# Side-chain replacements in a minibinder against a YadA-like domain protein

The target was a YadA-like domain protein from Acinetobacter johnsonii.

Target sequence: MGNTGMTGATGFSAYDVAVGNGFDGSITQWLASLKGTNGTNGISKEVMDAADTYILNEAKTYVNQVGQQALNQANAYTDSRVNALNRDMRELEDRTYAAVASSIAIASLPQPTDAGYNMFSAGVGTWEGEQGYAFGLSGVTESNKYVYKVAVTTNSEGDFGAGAAIGWQWK

Starting binder sequence: DRILGTKIAIGVFELMLAMLADLAENSSSEEEREGARETMPIVTGIKEYAQRRLRRQEEKARNQ

The predicted pose of the binder on its target:
Amino acid sequence: MGNTGMTGATGFSAYDVAVGNGFDGSITQWLASLKGTNGTNGISKEVMDAADTYILNEAKTYVNQVGQQALNQANAYTDSRVNALNRDMRELEDRTYAAVASSIAIASLPQPTDAGYNMFSAGVGTWEGEQGYAFGLSGVTESNKYVYKVAVTTNSEGDFGAGAAIGWQWK
Amino acid sequence: DRILGTKIAIGVFELMLAMLADLAENSSSEEEREGARETMPIVTGIKEYAQRRLRRQEEKARNQ
């Protein structure tokens, strides 16, 4: 016939805790001390302290697990947002450099120097690894008084820009 | 706004073509008329490239 008390896996674990807290006897003596006590504060305090230590350690483990999961999720979210921001910053950088290359291309377009001429022109520019392309229509009136230019640009990033100007000149 | 910028560029190409067409029809100089007629297909080709870019930009925006 078995002893149905503290001999299960849980009861054996409780004995192991008692030994770890200084109980100096066999498992049978430990069981007998539980059966015969009317709960002196010393003995009851030792059992309650062991139970409190066990519960505290289980609570700490649970809190640490949940805390680590929350930290991992927050870090993964943060890394995702930082990576997206870095990609957006690189795209902005490339498009800005391409816009500078476009501006260089437009600035390089010639215009006629003689009255009555019209000119279609193309230009290229480069800036920090990006390329710009420009196309313009310009002219000087027969009177030599007015000069006009209209231009469009594109670039290696596929953006477009445009410009127009008119000038008048005199002697 | 990338789409608006492309639309403006296409509008400027249309302005160029309108200016070239006026030269081709109304200039007193045959050389000027001929130069305008020879230049218009070049500008038209570049405008058509910009129109294809616009369609791709608009398609990408609808499919986001």

All structures and effects described here came from computation, and none was measured in an experiment.

## The binder's helices around target R95 and F160

The first design made the replacement R2W in helix 1 of the binder. R2 formed a salt bridge with target D159, hydrogen-bonded to the backbone of target E157, and lay against target R95 despite their like charges. The variant scored far below the starting design and could not be placed reliably on the target. Tryptophan is bulky and neutral, so it probably could not stand in for arginine's polar contacts.

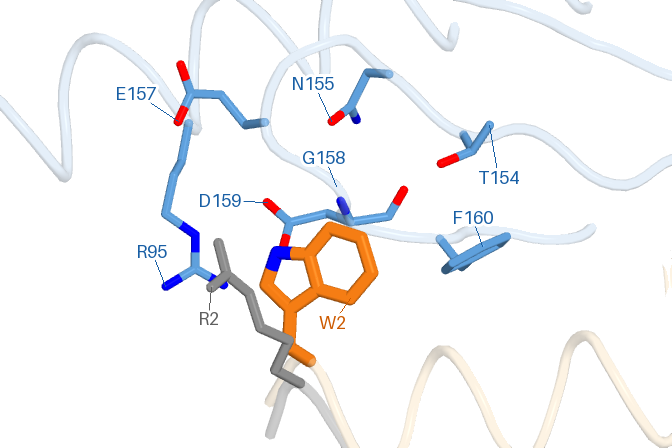
R2W laid onto the earlier pose near target R95, E157 and D159, with the old side chain in gray, the new one in orange and target residues in blue. The close-ups each come from a single predicted structure, whose polar contacts are dashed; the text goes by what most predictions agree on, which may be fewer bonds.

Again from the starting design, G5N changed a binder glycine that only grazed target F160. This design was predicted to bind much more tightly and became the best design so far. N5 also just brushed F160, while binder V12 lost contact with target A162 and binder E32 was no longer close to the like-charged target E142. Less repulsion, or a steadier helix without glycine, may have helped, but the contacts at position 5 did not explain the gain.

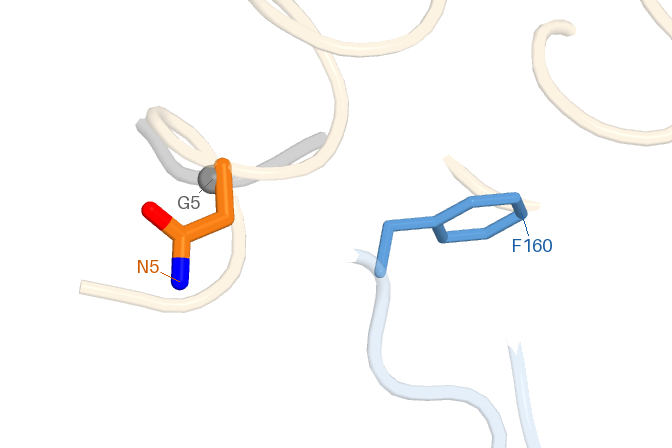
G5N on the binder, beside target F160.

With N5 carried forward, A9I enlarged a binder alanine that rested against target V152 and F160. It came out far behind the best design so far in the prediction. No dependable binding arrangement emerged, which suggested that a space suited to a methyl group could not easily take isoleucine.

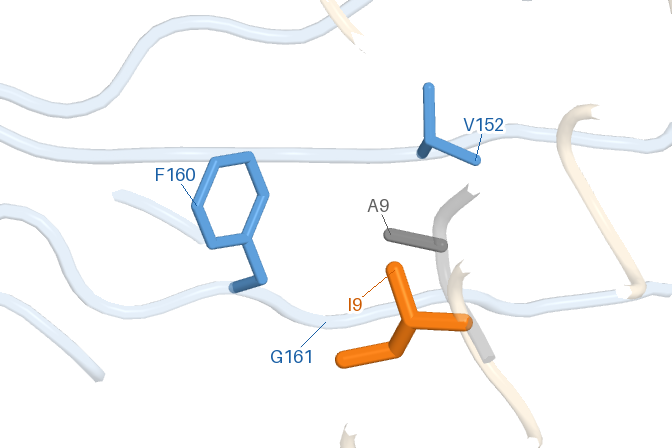
A9I with target V152, F160 and G161.

In helix 2, binder A50 also touched target F160, and A50Y put an aromatic ring in its place. Predicted binding was much weaker than for the best design so far, and the binder's position became uncertain. Aromatic rings can stack well, but there was probably too little room for tyrosine here.

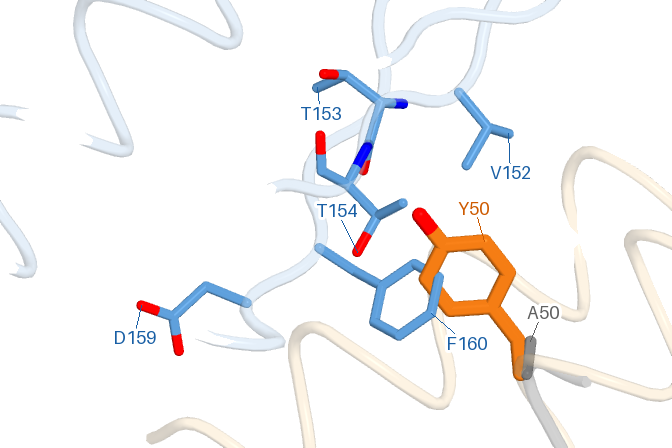
A50Y laid onto the earlier pose near target V152, T154 and F160.

## The hydrophobic strands and their charged edge

I46A shortened the binder side chain that packed against target F135. The design scored below the best design so far. A46 made no consistent contact with the target, so the likely cost was the loss of hydrophobic packing on the ring.

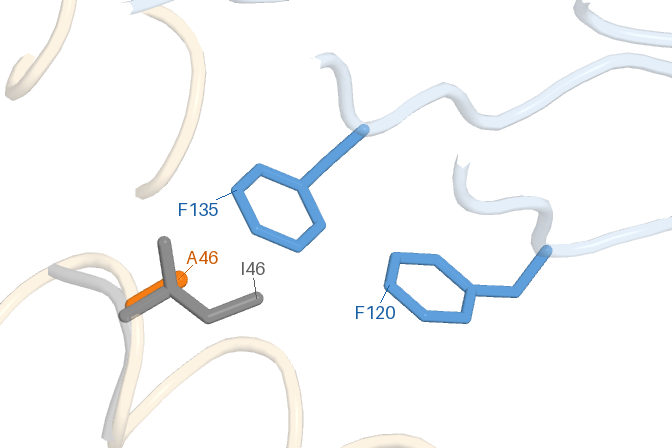
I46A with target F120 and F135.

R2H returned to the binder arginine that engaged target R95, E157 and D159. In the prediction, this design fell far behind the best design so far. H2 still lay against R95 and hydrogen-bonded to both R95 and D159, but the salt bridge and the bond to the E157 backbone were gone. Hydrogen bonds from a shorter, mostly neutral side chain apparently did not make up for them.

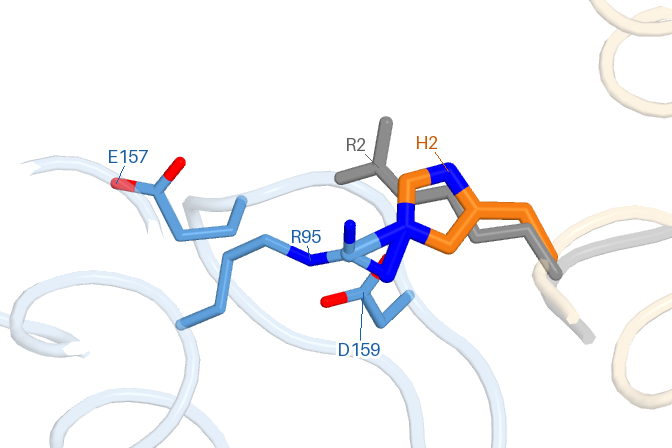
R2H among target R95, E157 and D159.

Binder T6 sat against target F160, and T6I made it larger and fully nonpolar. The variant was predicted to bind more weakly than the best design so far. I6 packed against the same ring, so the contacts offered no clear cause. Threonine's smaller size or its hydroxyl may have suited the site better.

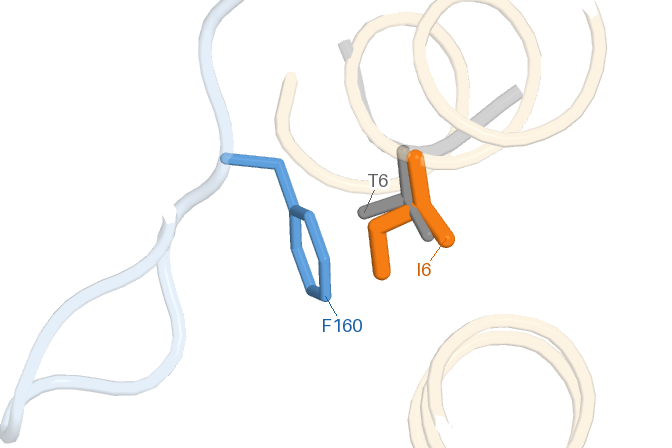
T6I next to target F160.

F13K exchanged the binder ring that covered target V152 for lysine. It scored far below the best design so far and yielded no trustworthy model of the complex. The replacement probably both removed nonpolar packing and brought a charge to a surface that could not compensate for it.

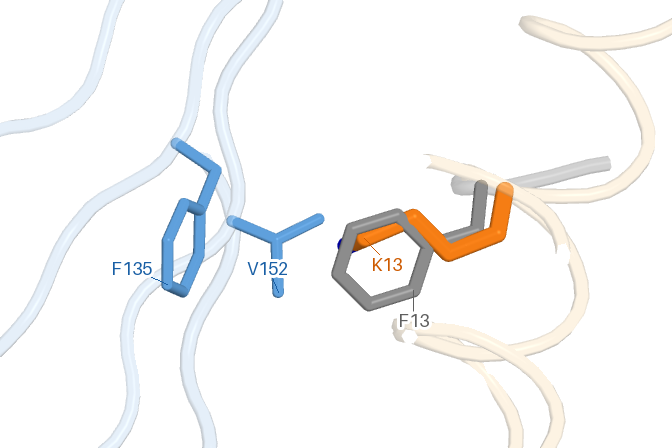
F13K laid onto the earlier pose beside target F135 and V152.

R2Q put a neutral amide in place of the binder arginine that paired with target D159 and touched R95 and E157. This design came out behind the best design so far in the prediction. Q2 made only a hydrogen bond to D159, although binder V12 regained contact with target A162. As with tryptophan and histidine, the loss of arginine's charge and reach was the likely cost.

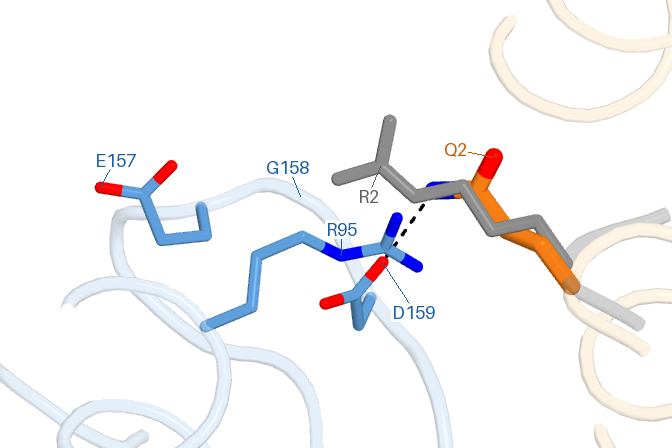
R2Q near target R95, E157, G158 and D159.

On helix 2, T39I replaced a binder threonine that leaned on target F120. Binding was predicted to be much weaker than for the best design so far. I39 still touched F120, leaving the size of the drop unexplained. As at position 6, a more hydrophobic side chain beside an aromatic ring was no guarantee of improvement.

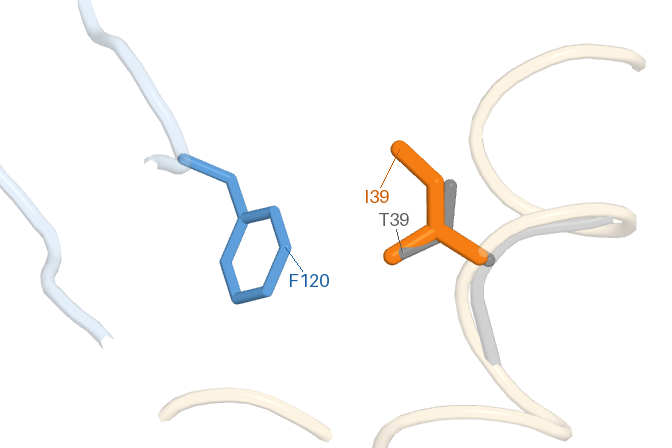
T39I beside target F120, with the earlier binder laid onto the new pose.

A9V tried a smaller enlargement of the binder alanine lying against target V152 and F160. The design scored far below the best design so far, and its placement on the target was unreliable. Valine, like isoleucine, branches close to the backbone and favors helices less than alanine does, so either crowding or a less stable helix could have been responsible.

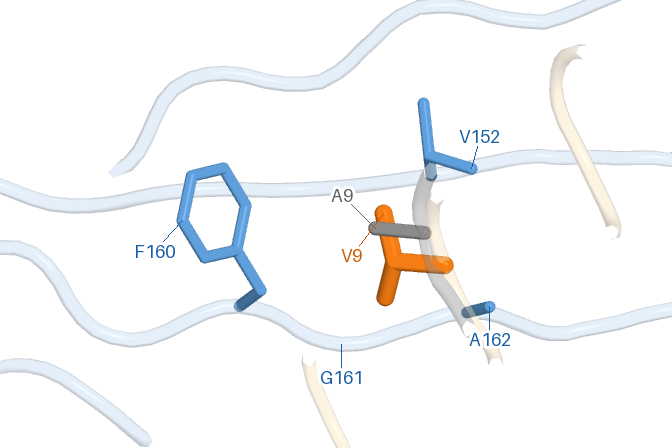
A9V with target V152, F160, G161 and A162.

I46L kept the size of the binder side chain on target F135 but moved its branch point outward. It came out ahead in the prediction and became the best design so far, now carrying G5N+I46L. L46 packed against F135 as isoleucine had. Taken with I46A, this suggested that the position needed enough bulk to reach the ring, and that leucine supplied it with a better shape or a stronger helical preference.

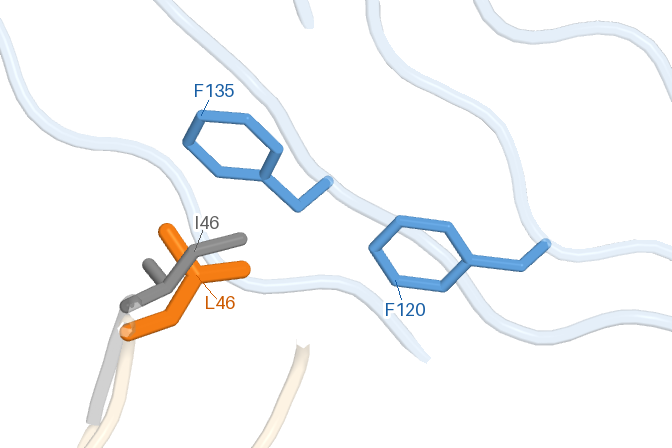
I46L with target F120 and F135.

R2Q was then tried on the G5N+I46L design, in which binder R2 still held its salt bridge to target D159 and its contacts with R95 and E157. The variant was predicted to bind far more weakly than the best design so far. This time no convincing pose was found. The missing salt bridge again seemed the likely cause, though the size of the penalty depended on the background.

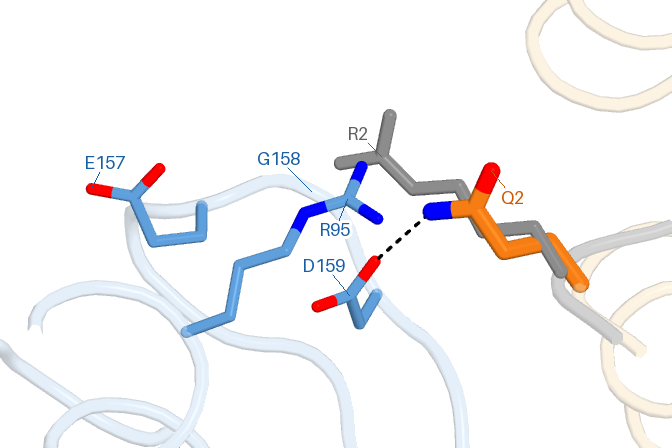
R2Q with target R95, E157 and D159.

Binder M16, in helix 1, reached across target strand residues G136, L137, V150 and A151. The replacement M16L scored far below the best design so far and left the binding mode unresolved. Both side chains are hydrophobic, but the flexible, unbranched methionine probably followed this surface in a way that leucine could not.

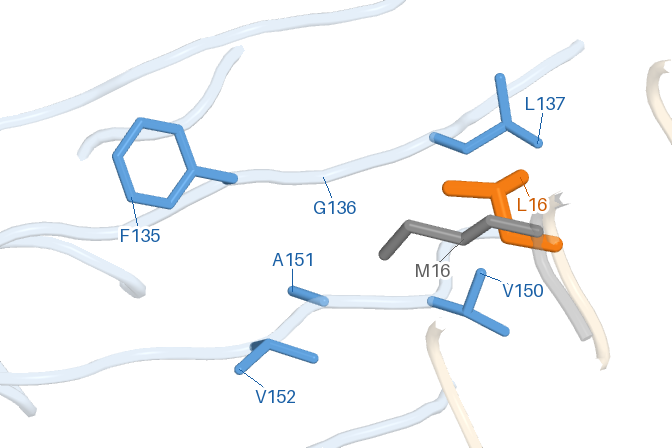
M16L laid onto the earlier pose over target G136, L137, V150 and A151.

A9I was also repeated with L46 present, where binder A9 still touched target V152 and F160. It came out far behind the best design so far in the prediction. I9 now contacted target V152, F160, G161 and A162, and binder N5 and R53 gained hydrogen bonds to the target backbone at F160 and G158, respectively. However, binder R2 lost its bond to target E157, and binder M16 lost contact with target G136. The larger residue may have shifted the helix, adding contacts nearby while spoiling the fit elsewhere.

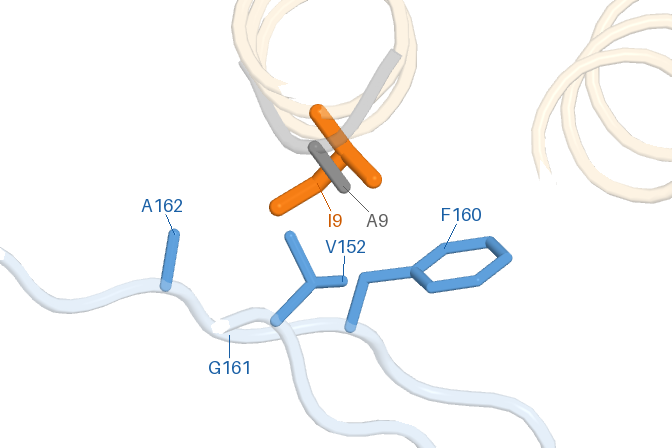
A9I among target V152, F160, G161 and A162.

## The region around target N118, F120 and L137

E32N shortened and neutralized a glutamate in binder helix 2 that hydrogen-bonded to target N118. The design was predicted to bind more tightly, making G5N+E32N+I46L the best design so far. N32 kept the bond to N118 and added one to the backbone of target G116, while binder A9 lost contact with target V152. The new hydrogen bond was the likeliest benefit. Relief of repulsion was a less convincing reason, because E32 had already ceased to lie close to target E142.

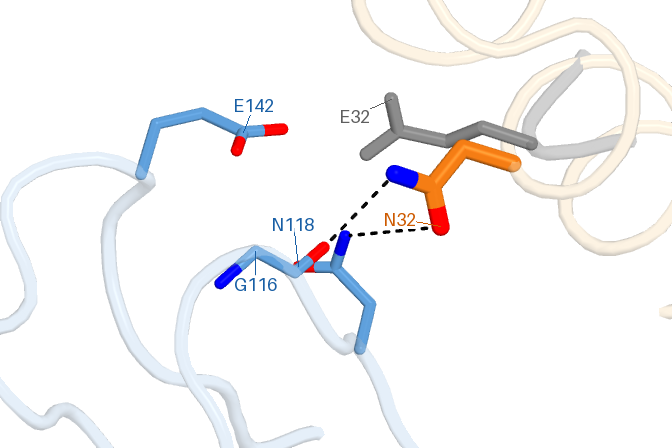
E32N with target G116, N118 and E142.

L20R placed arginine where a binder leucine met target L137. It scored far below the best design so far. R20 still lay against L137, but binder N32 lost its hydrogen bond to target N118. A long, charged side chain probably suited this nonpolar contact poorly and disturbed the polar one nearby.

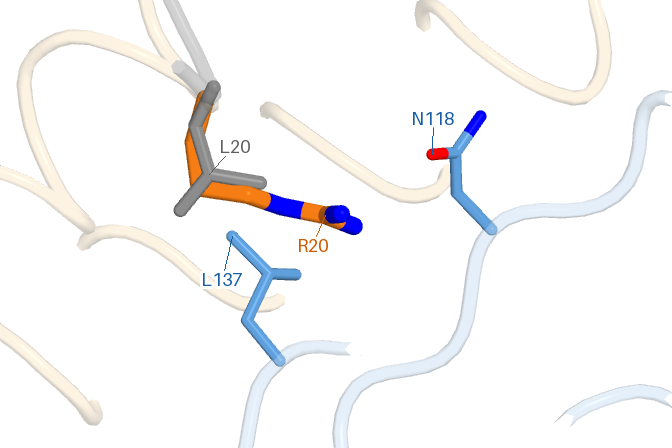
L20R near target N118 and L137.

I42V trimmed one carbon from a binder side chain resting on target F120. The design scored about level with the best design so far, and the replacement was not carried forward. V42 still reached F120, and binder R53 gained a hydrogen bond to the backbone of target G158. The extra carbon of isoleucine seemed to matter little.

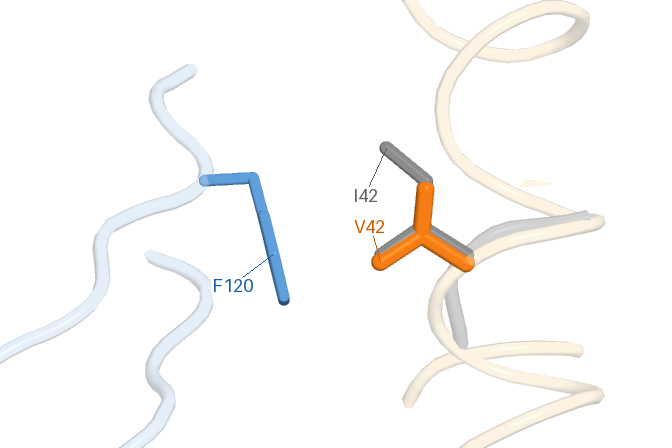
I42V beside target F120.

## The whole interface

The best design overall carried G5N+E32N+I46L. It was predicted to bind far more tightly than the starting design, and its interface was modelled with confidence.

Final binder sequence: DRILNTKIAIGVFELMLAMLADLAENSSSEENREGARETMPIVTGLKEYAQRRLRRQEEKARNQ

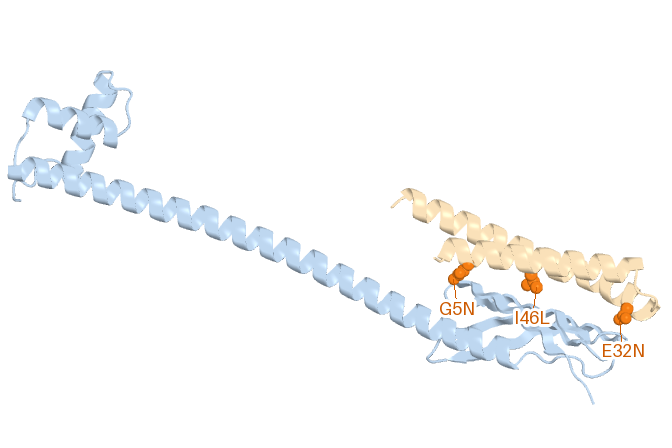
The final complex, with the target in pale blue, the binder in pale orange and the side chains from G5N, E32N and I46L as orange spheres.

The predictions favored a binder that covered the target's hydrophobic strands with closely fitted side chains. Binder T6, A9, Y49, A50 and R53 gathered around target F160, while binder V12 and F13 covered target V152. Binder M16, M19 and L20 met target L137 and its neighbors, binder T39, I42 and V43 lay on target F120, and binder L46 reached target F135. Several of these positions were never varied, so their importance rested on modelled contacts alone.

Among the residues tried, the predictions preferred small alanines at binder positions 9 and 50, threonine over isoleucine at 6 and 39, phenylalanine at 13, flexible methionine at 16, and leucine at 20 and 46. Position 42 accepted either isoleucine or valine. At the polar edges, they favored arginine at 2 for its salt bridge to target D159, and asparagine at 32 for its hydrogen bonds to target G116 and N118. Asparagine at 5 gave the largest predicted gain despite hardly meeting the target.

The changes to avoid, by these predictions, were adding bulk at the small positions around target F160, putting charge into the nonpolar contacts at binder positions 13 and 20, cutting position 46 back to alanine, and giving up the arginine at 2. Shape and fit appeared to count for more than added hydrophobicity or extra contacts.